A tryptophan near the end of the target's chain marks one edge of this binding site, a largely helical surface where leucines and aromatic rings lie between arginines. The target is a DUF1353 domain-containing protein from a Lentisphaerota bacterium, and the binder is a 94-residue, three-helix minibinder. Every complex here is modelled, and every binding outcome is a prediction drawn from those models, not a measurement.

Target sequence: MATWKYLLDGDLEHWIADEAAPRFSNPWLMIERDGDGTRIRVRAGYAWDGCTGAPDLPGTRQASCLHDAVYQFAEAIGAASGWSVRAVLRWGDQLFRERMQADGAARPVVWLYFLAVRLFGYAFHAAVRRLRAWRNR

Starting binder: SEEKDAEEYIKEVEKFKKIFQERMKNLGDSKKSKKVKELLKVFLKQSDKNIEYINLFLEDDPKNKKKMEKVKKEILKLKKEINKKIKEIYKLLQ

Here is the predicted structure of the unmutated complex.
């Protein structure tokens, strides 16, 4: 009985001025070259829970969508791009920070939330993988 | 491999914790700084529990199942505390 806090009603896009990105495409998430940078798109209909373990403060909601999509598909992104899963998660953490900055989140919020995902994100990802493994036995 | 990624992650977190603890020593005594110190101490507790969880995960022993669930419950408790403290700090930013 999983219920999601948020649902995208239109595509969410973000562009970064950095070509170094794990290229990927599936029905929900696209990470592609766009000029001298990278375009990230999460498709309408994608559902997520906002900032897991933290409040949804101004400027953090859309950033958390991008972050959750990268984390959800991190293994597939790694397989398609040749990046390790750890590198993909680190890239997703940077994307999260950059989007919060672009959306005008307060500087202390950006710093604390980025610190949180750098410290805790991999452990959360590993826990989800372990729960899946146990259920599929 | 997952094992290599997890081991490198733990090393990275331990380095980050040292920088973090040093930064806490340099925070002042304002009301906001004291609240940030309290939050950072909870971050340190959660990171220790996350490392404990990962080490149990790396052992990959079915006997650890109950202990991993206990550690997970402790992590969830710390997440709730973090949520509360972030709200308190945000009120001080207003």
């Amino acid at each position: 009985m999983a219920t999601w806090k948020y649902l995208l009603d239109g595509d969410l896009e973000h562009w970064i001025a950095d070509e170094a990105a794990p290229r990927f495409s599936n029905p929900w998430l696209m990470i592609e070259r766009d000029g001298d940078g990278t375009r990230i798109r999460v498709r309408a209909g994608y559902a997520w829970d906002g900032c897991t373990g933290a409040p949804d403060l101004p400027g953090t909601r859309q950033a958390s969508c991008l972050h959750d999509a990268v984390y959800q598909f991190a293994e597939a992104i790694g397989a398609a791009s040749g990046w390790s899963v750890r590198a993909v998660l680190r890239w997703g953490d940077q994307l999260f920070r950059e989007r919060m900055q672009a959306d005008g989140a307060a500087r202390p919020v950006v710093w604390l939330y980025f610190l949180a995902v750098r410290l805790f994100g991999y452990a959360f990802h590993a826990a989800v993988r372990r729960l899946r493994a146990w259920r599929n036995r | 491999s997952e094992e290599k990624d997890a081991e490198e992650y733990i090393k990275e977190v331990e380095k980050f914790k040292k920088i973090f603890q040093e930064r806490m020593k340099n925070l002042g005594d304002s009301k906001k700084s004291k609240k940030v110190k309290e939050l950072l101490k909870v971050f340190l507790k959660q990171s220790d529990k996350n490392i404990e969880y990962i080490n149990l995960f790396l052992e990959d022993d079915p006997k650890n199942k109950k202990k991993m669930e206990k550690v997970k419950k402790e992590i969830l408790k710390l997440k709730k505390e973090i949520n509360k403290k972030i709200k308190e700090i945000y009120k001080l930013l207003q």

That tryptophan is the target's W134, and the binder's third helix rests against it. The first two helices cover target L115, L119, F120 and Y122. Each trial makes its replacements in the running best, initially the starting binder.

True or false: Q to F at position 46 is predicted to outperform the running best? True, and it carries forward. In the binder's second helix, glutamine touches target F120, while phenylalanine reaches both F120 and L119. Binder I75 and L76 also meet F120 now, suggesting a fuller hydrophobic cluster.

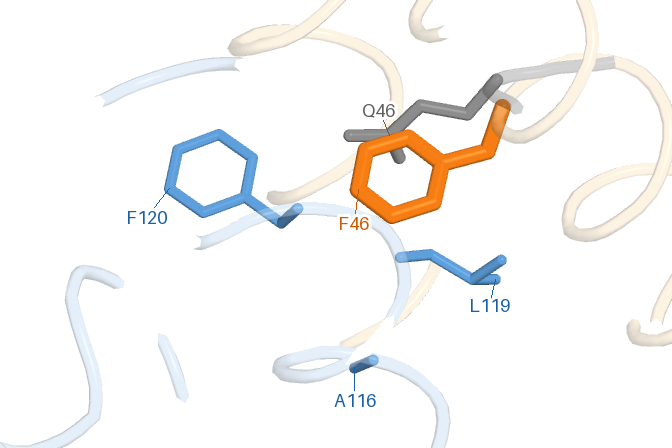
Q to F at binder position 46 beside target A116, L119 and F120, with the old side chain gray, the new one orange and target residues blue. The close-ups each come from a single predicted structure, whose polar contacts are dashed; some don't hold up in repeat predictions, and the text doesn't count them.

Is there any benefit from F to I at position 57 with I to E at position 75? None: the pair is a large predicted liability. At the end of the second helix, I57 keeps target A126 but loses R130, including a backbone hydrogen bond. In the third, E75 leaves target F120, a poor partner for a charge. Either loss could be responsible.

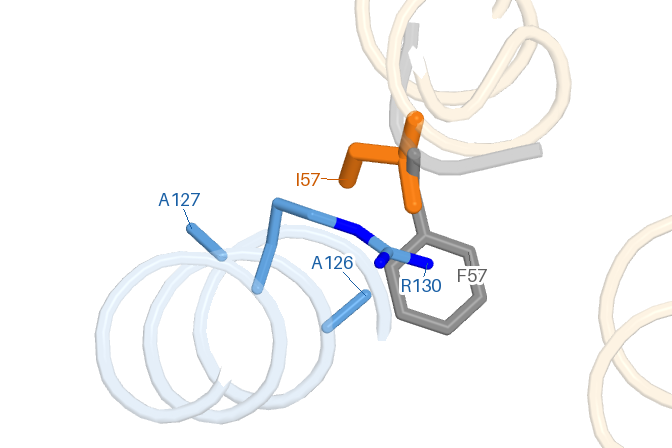
F to I at position 57, with target A126, A127 and R130.

Suppose we swap D to K at position 48. Is that an upgrade? No, a steep predicted downgrade. Neither side chain at this second-helix position steadily touches the target, so direct contacts offer no explanation. Salt bridges from binder E2 to target R129 and binder E12 to target R90 disappear, perhaps an indirect effect of reversing the charge.

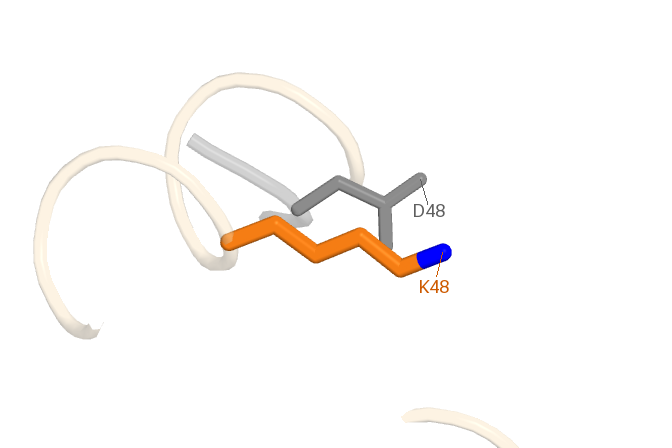
D to K at position 48, with the old binder overlaid on the new pose and no target residue near enough to draw.

True or false: F to I at position 46 costs some predicted binding? True, binding is lost. Isoleucine holds target F120 but misses L119, and binder I75 slips off F120. The shorter, branched side chain seems to fill this space less well than the ring.

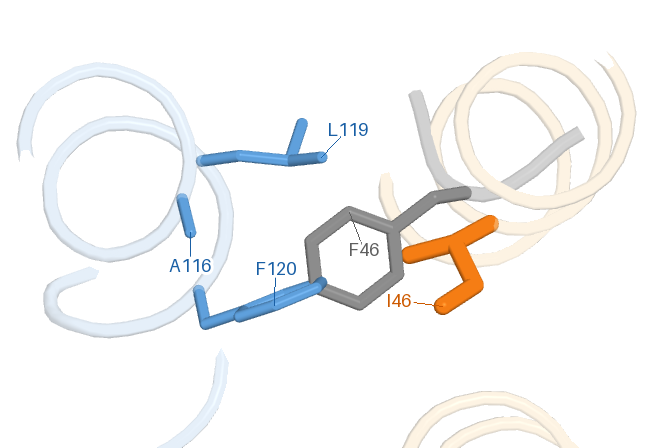
F to I at position 46, with target A116, L119 and F120.

Do N to S at position 55 and Y to K at position 90 make predicted binding tighter or looser? Far looser. Position 55 has no lasting target contact either way. In the third helix, Y90 spans target L57, P58 and V109, whereas lysine retains only L57. Losing that broad ring is the likelier cause, though the replacements come together.

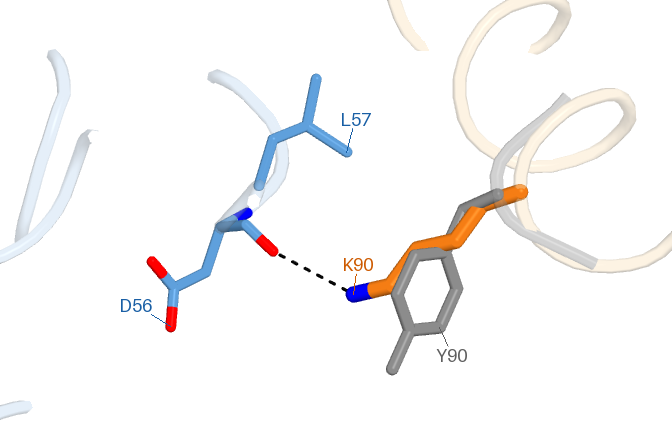
Y to K at position 90 near target D56 and L57, with the old binder overlaid on the new pose.

True or false: D to M at both positions 60 and 61 beats the running best? False, it is predicted to underperform. In this binder loop, M60 touches target R130 and W134 but cannot form the aspartate's salt bridge with R130. Position 61 only grazes W134, before and after. The added nonpolar contact apparently fails to repay the lost charges.

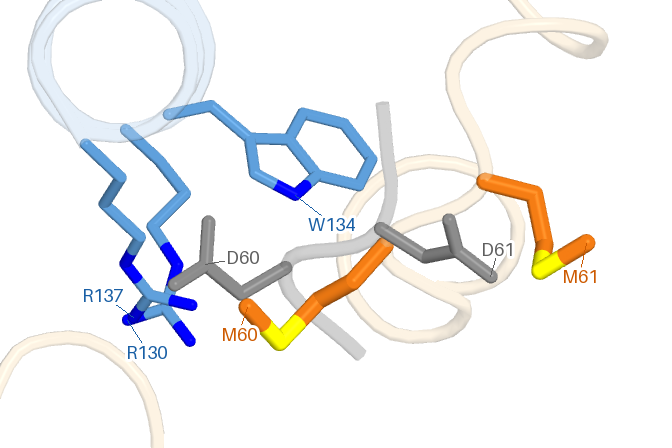
D to M at positions 60 and 61, with target R130, W134 and R137.

Does K to R at position 72 bring any benefit? No predicted benefit and no harm, so the running best stays. This third-helix lysine lies against target F124, while arginine just brushes A127 and L131. The F124 contact may contribute little.

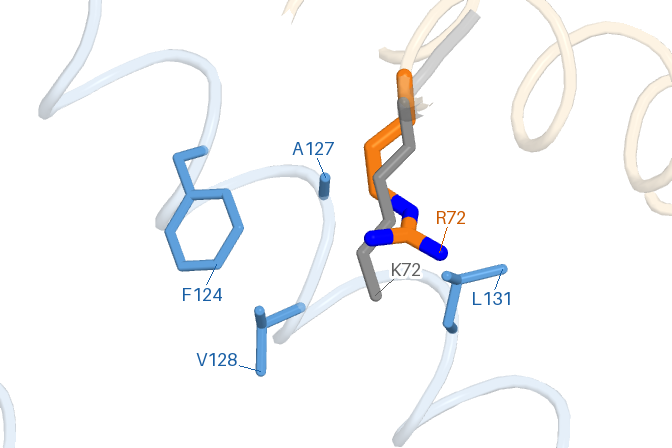
K to R at position 72, with target F124, A127, V128 and L131.

Would Y to D at position 90 be an upgrade? No, it is a severe predicted downgrade. The model cannot place the binder with confidence, so there are no new contacts to read. A short, charged side chain is probably a poor substitute for tyrosine against target L57, P58 and V109, which fits the earlier result with lysine.

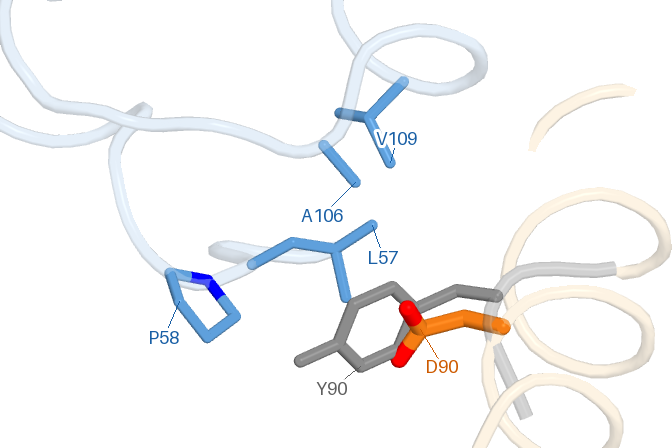
Y to D at position 90, with target L57, P58, A106 and V109.

True or false: F to L at position 46 gives up some binding? True, the prediction is weaker. Leucine touches target L119 and F120 just as phenylalanine does, so those contacts don't explain the drop. With isoleucine also falling short, the ring may simply fit better than an aliphatic side chain.

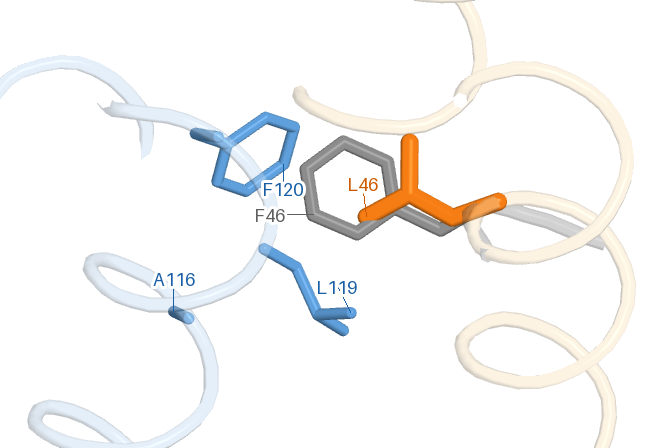
F to L at position 46, with target A116, L119 and F120.

With E to D at position 8 and I to F at position 86, is predicted binding tighter or looser? Looser. In the first helix, D8 meets target R86 more fully than glutamate does. In the third, F86 keeps target L112 but trades Y113 for P108 and V109. Binder L39 loses L112, so the ring may crowd its neighbours, though its effect is not isolated.

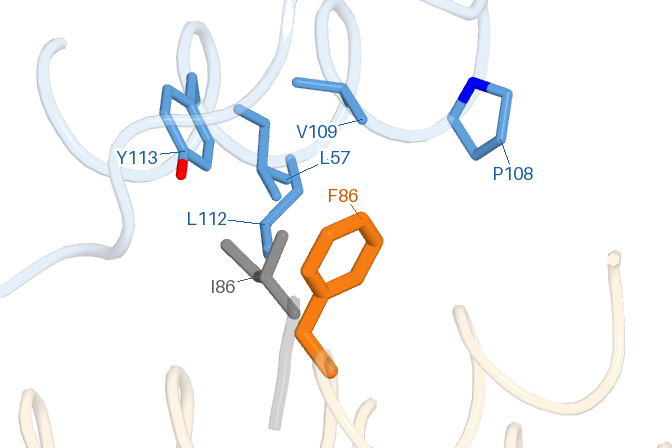
I to F at position 86, with target L57, P108, V109, L112 and Y113.

True or false: F to Y at position 16 with F to N at position 57 outperforms the running best? True in the prediction, and both carry forward. In the first helix, Y16 keeps target L115, R118 and L119. N57 trades target A126 for A127, retains the backbone hydrogen bond to R130 and adds another to that arginine. A polar partner may suit R130, though the credit belongs to the pair.

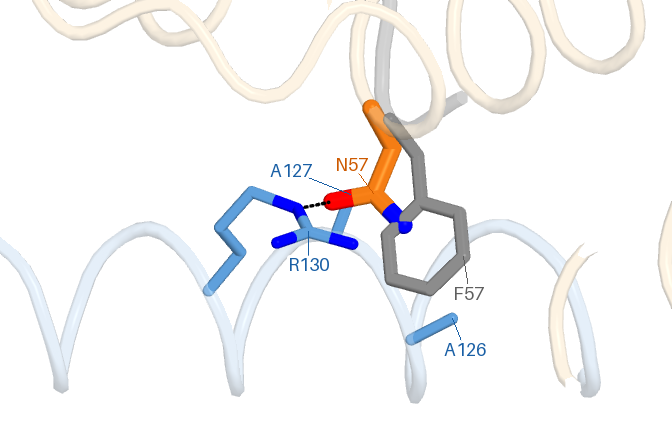
F to N at position 57, with target A126, A127 and R130.

Is anything gained from E to D at position 12 with P to R at position 62? Nothing: this is a major predicted liability, and the modelled complex is too uncertain to interpret. Beforehand, first-helix E12 forms salt bridges with target R86, R90 and R118, and P62, starting the third helix, touches target W134. Aspartate may be too short, or arginine unwelcome near an already positive surface.

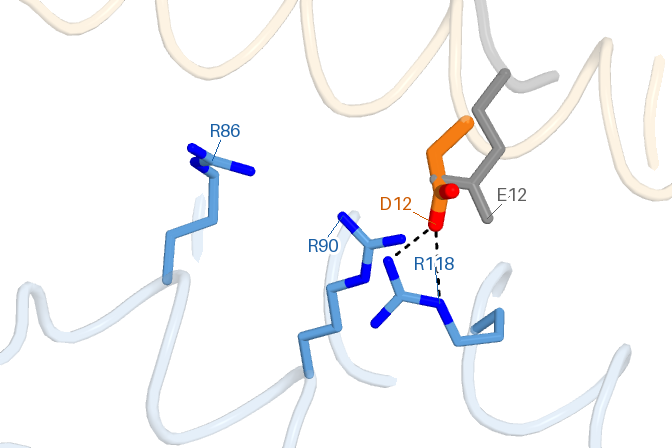
E to D at position 12, with target R86, R90 and R118.

Suppose we try N to E at position 50 and Y to F at position 53. An upgrade? No, a large predicted downgrade. Both sit in the second helix. N50 rests on target A123, while glutamate only skims L119. The ring at 53 moves from target F124 and A127 to L131. Charge beside a nonpolar patch could hurt, as could the missing hydroxyl.

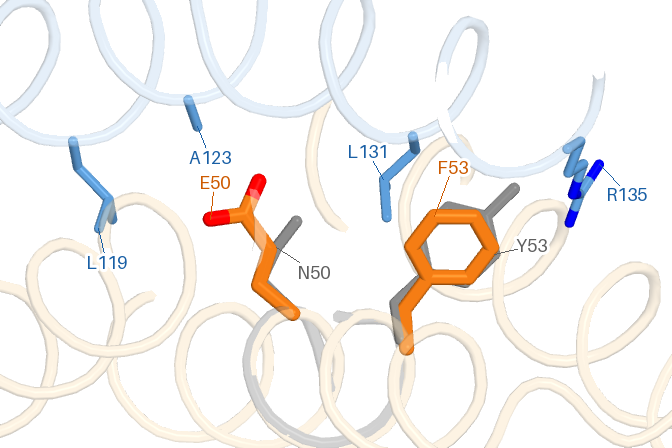
N to E at position 50 and Y to F at position 53 near target L119, A123, L131 and R135, with the old binder overlaid on the new pose.

True or false: F to Q at position 46 with K to M at position 72 costs binding? False, predicted binding improves, and both carry forward. Q46 keeps target F120 but releases L119. M72 settles on target A127 in place of lysine's F124, and binder D5 gains hydrogen bonds to target S84 and the R86 backbone. Since phenylalanine beat glutamine earlier, uncharged methionine on this nonpolar surface is a plausible contributor, but it is never tested alone.

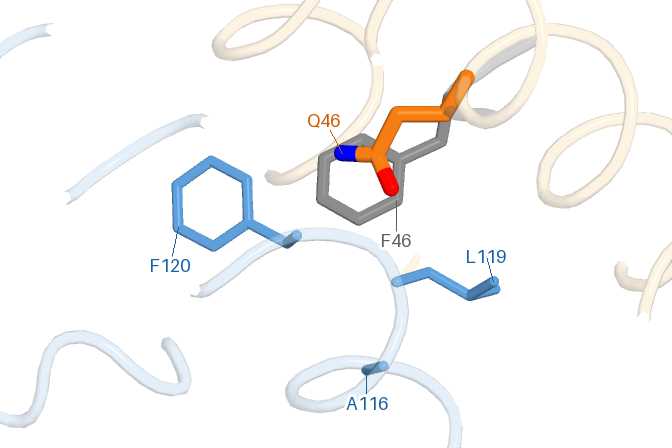
F to Q at position 46, with target A116, L119 and F120.

Do I to W at position 54 and I to V at position 86 tighten or loosen predicted binding? They loosen it greatly. In the second helix, W54 keeps target A123 but exchanges Y122 for A126 and A127. V86 retains target L112 and Y113. Binder D5 loses its new hydrogen bonds, hinting that the bulky tryptophan shifts the fit, though the smaller valine may share the blame.

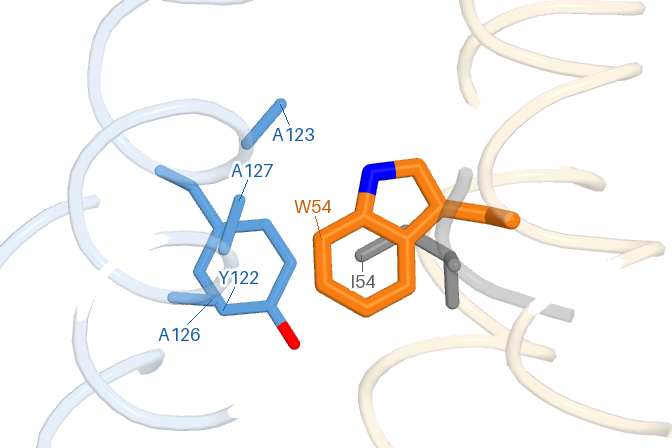
I to W at position 54, with target Y122, A123, A126 and A127.

True or false: Y to R at position 9 with L to F at position 93 outdoes the running best? False, it is predicted to fall far behind. In the first helix, R9 keeps target Y122 but loses tyrosine's contact with L119 and the hydrogen bond to its backbone. At the binder's far end, F93 loses leucine's hold on target P108. Either could matter, and arginine also brings positive charge toward the target's own arginines.

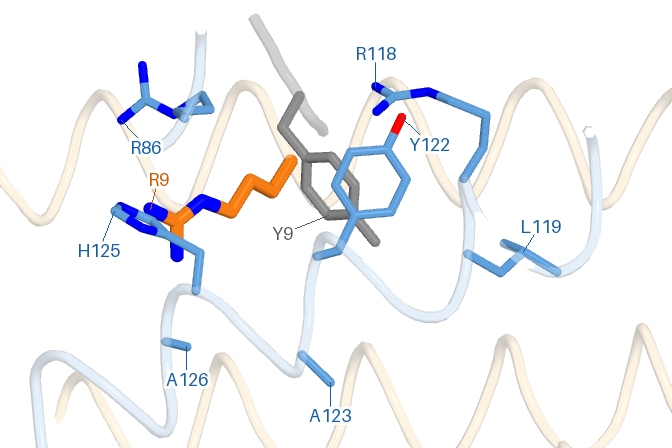
Y to R at position 9, with target residues including R86, R118, L119 and Y122.

The overall best design has F to Y at position 16, F to N at position 57 and K to M at position 72, with position 46 back at glutamine. Its modelled interface is confident, and it is predicted to bind far better than the start.

Final binder: SEEKDAEEYIKEVEKYKKIFQERMKNLGDSKKSKKVKELLKVFLKQSDKNIEYINLNLEDDPKNKKKMEKVMKEILKLKKEINKKIKEIYKLLQ

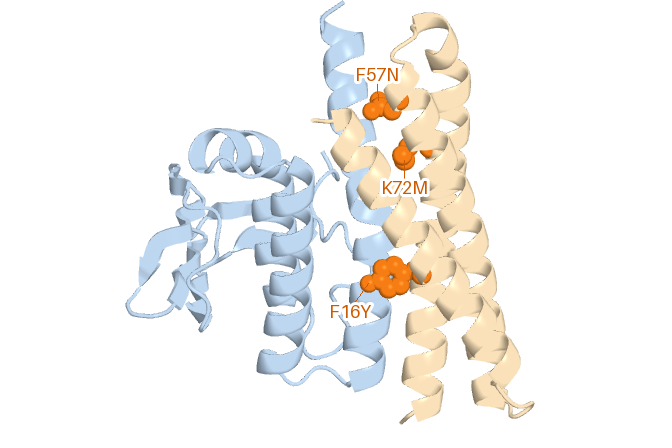
The final complex, with the target pale blue, the binder pale orange and side chains that differ from the start as orange spheres.

The predictions favor a hydrophobic centre with polar partners for the surrounding arginines. Binder Y9, Y16 and F43 cover target L119, while I75 and L76 meet F120. Position 46 prefers phenylalanine to isoleucine or leucine, though glutamine serves alongside M72. The aromatic Y90 suits target L57, P58 and V109, and isoleucines at 54 and 86 appear well sized. At the edges, the models favor acidic E12 facing target R86, R90 and R118, and hydrogen-bonding N57 with acidic D60 facing R130.

They disfavor aspartate at 90 and lysine at 48. With less certainty, since the evidence comes from paired replacements, they also argue against charge at 9, 50 and 75, extra bulk at 54 and 86, and shortening or removing the acidic side chains at 12 and 60.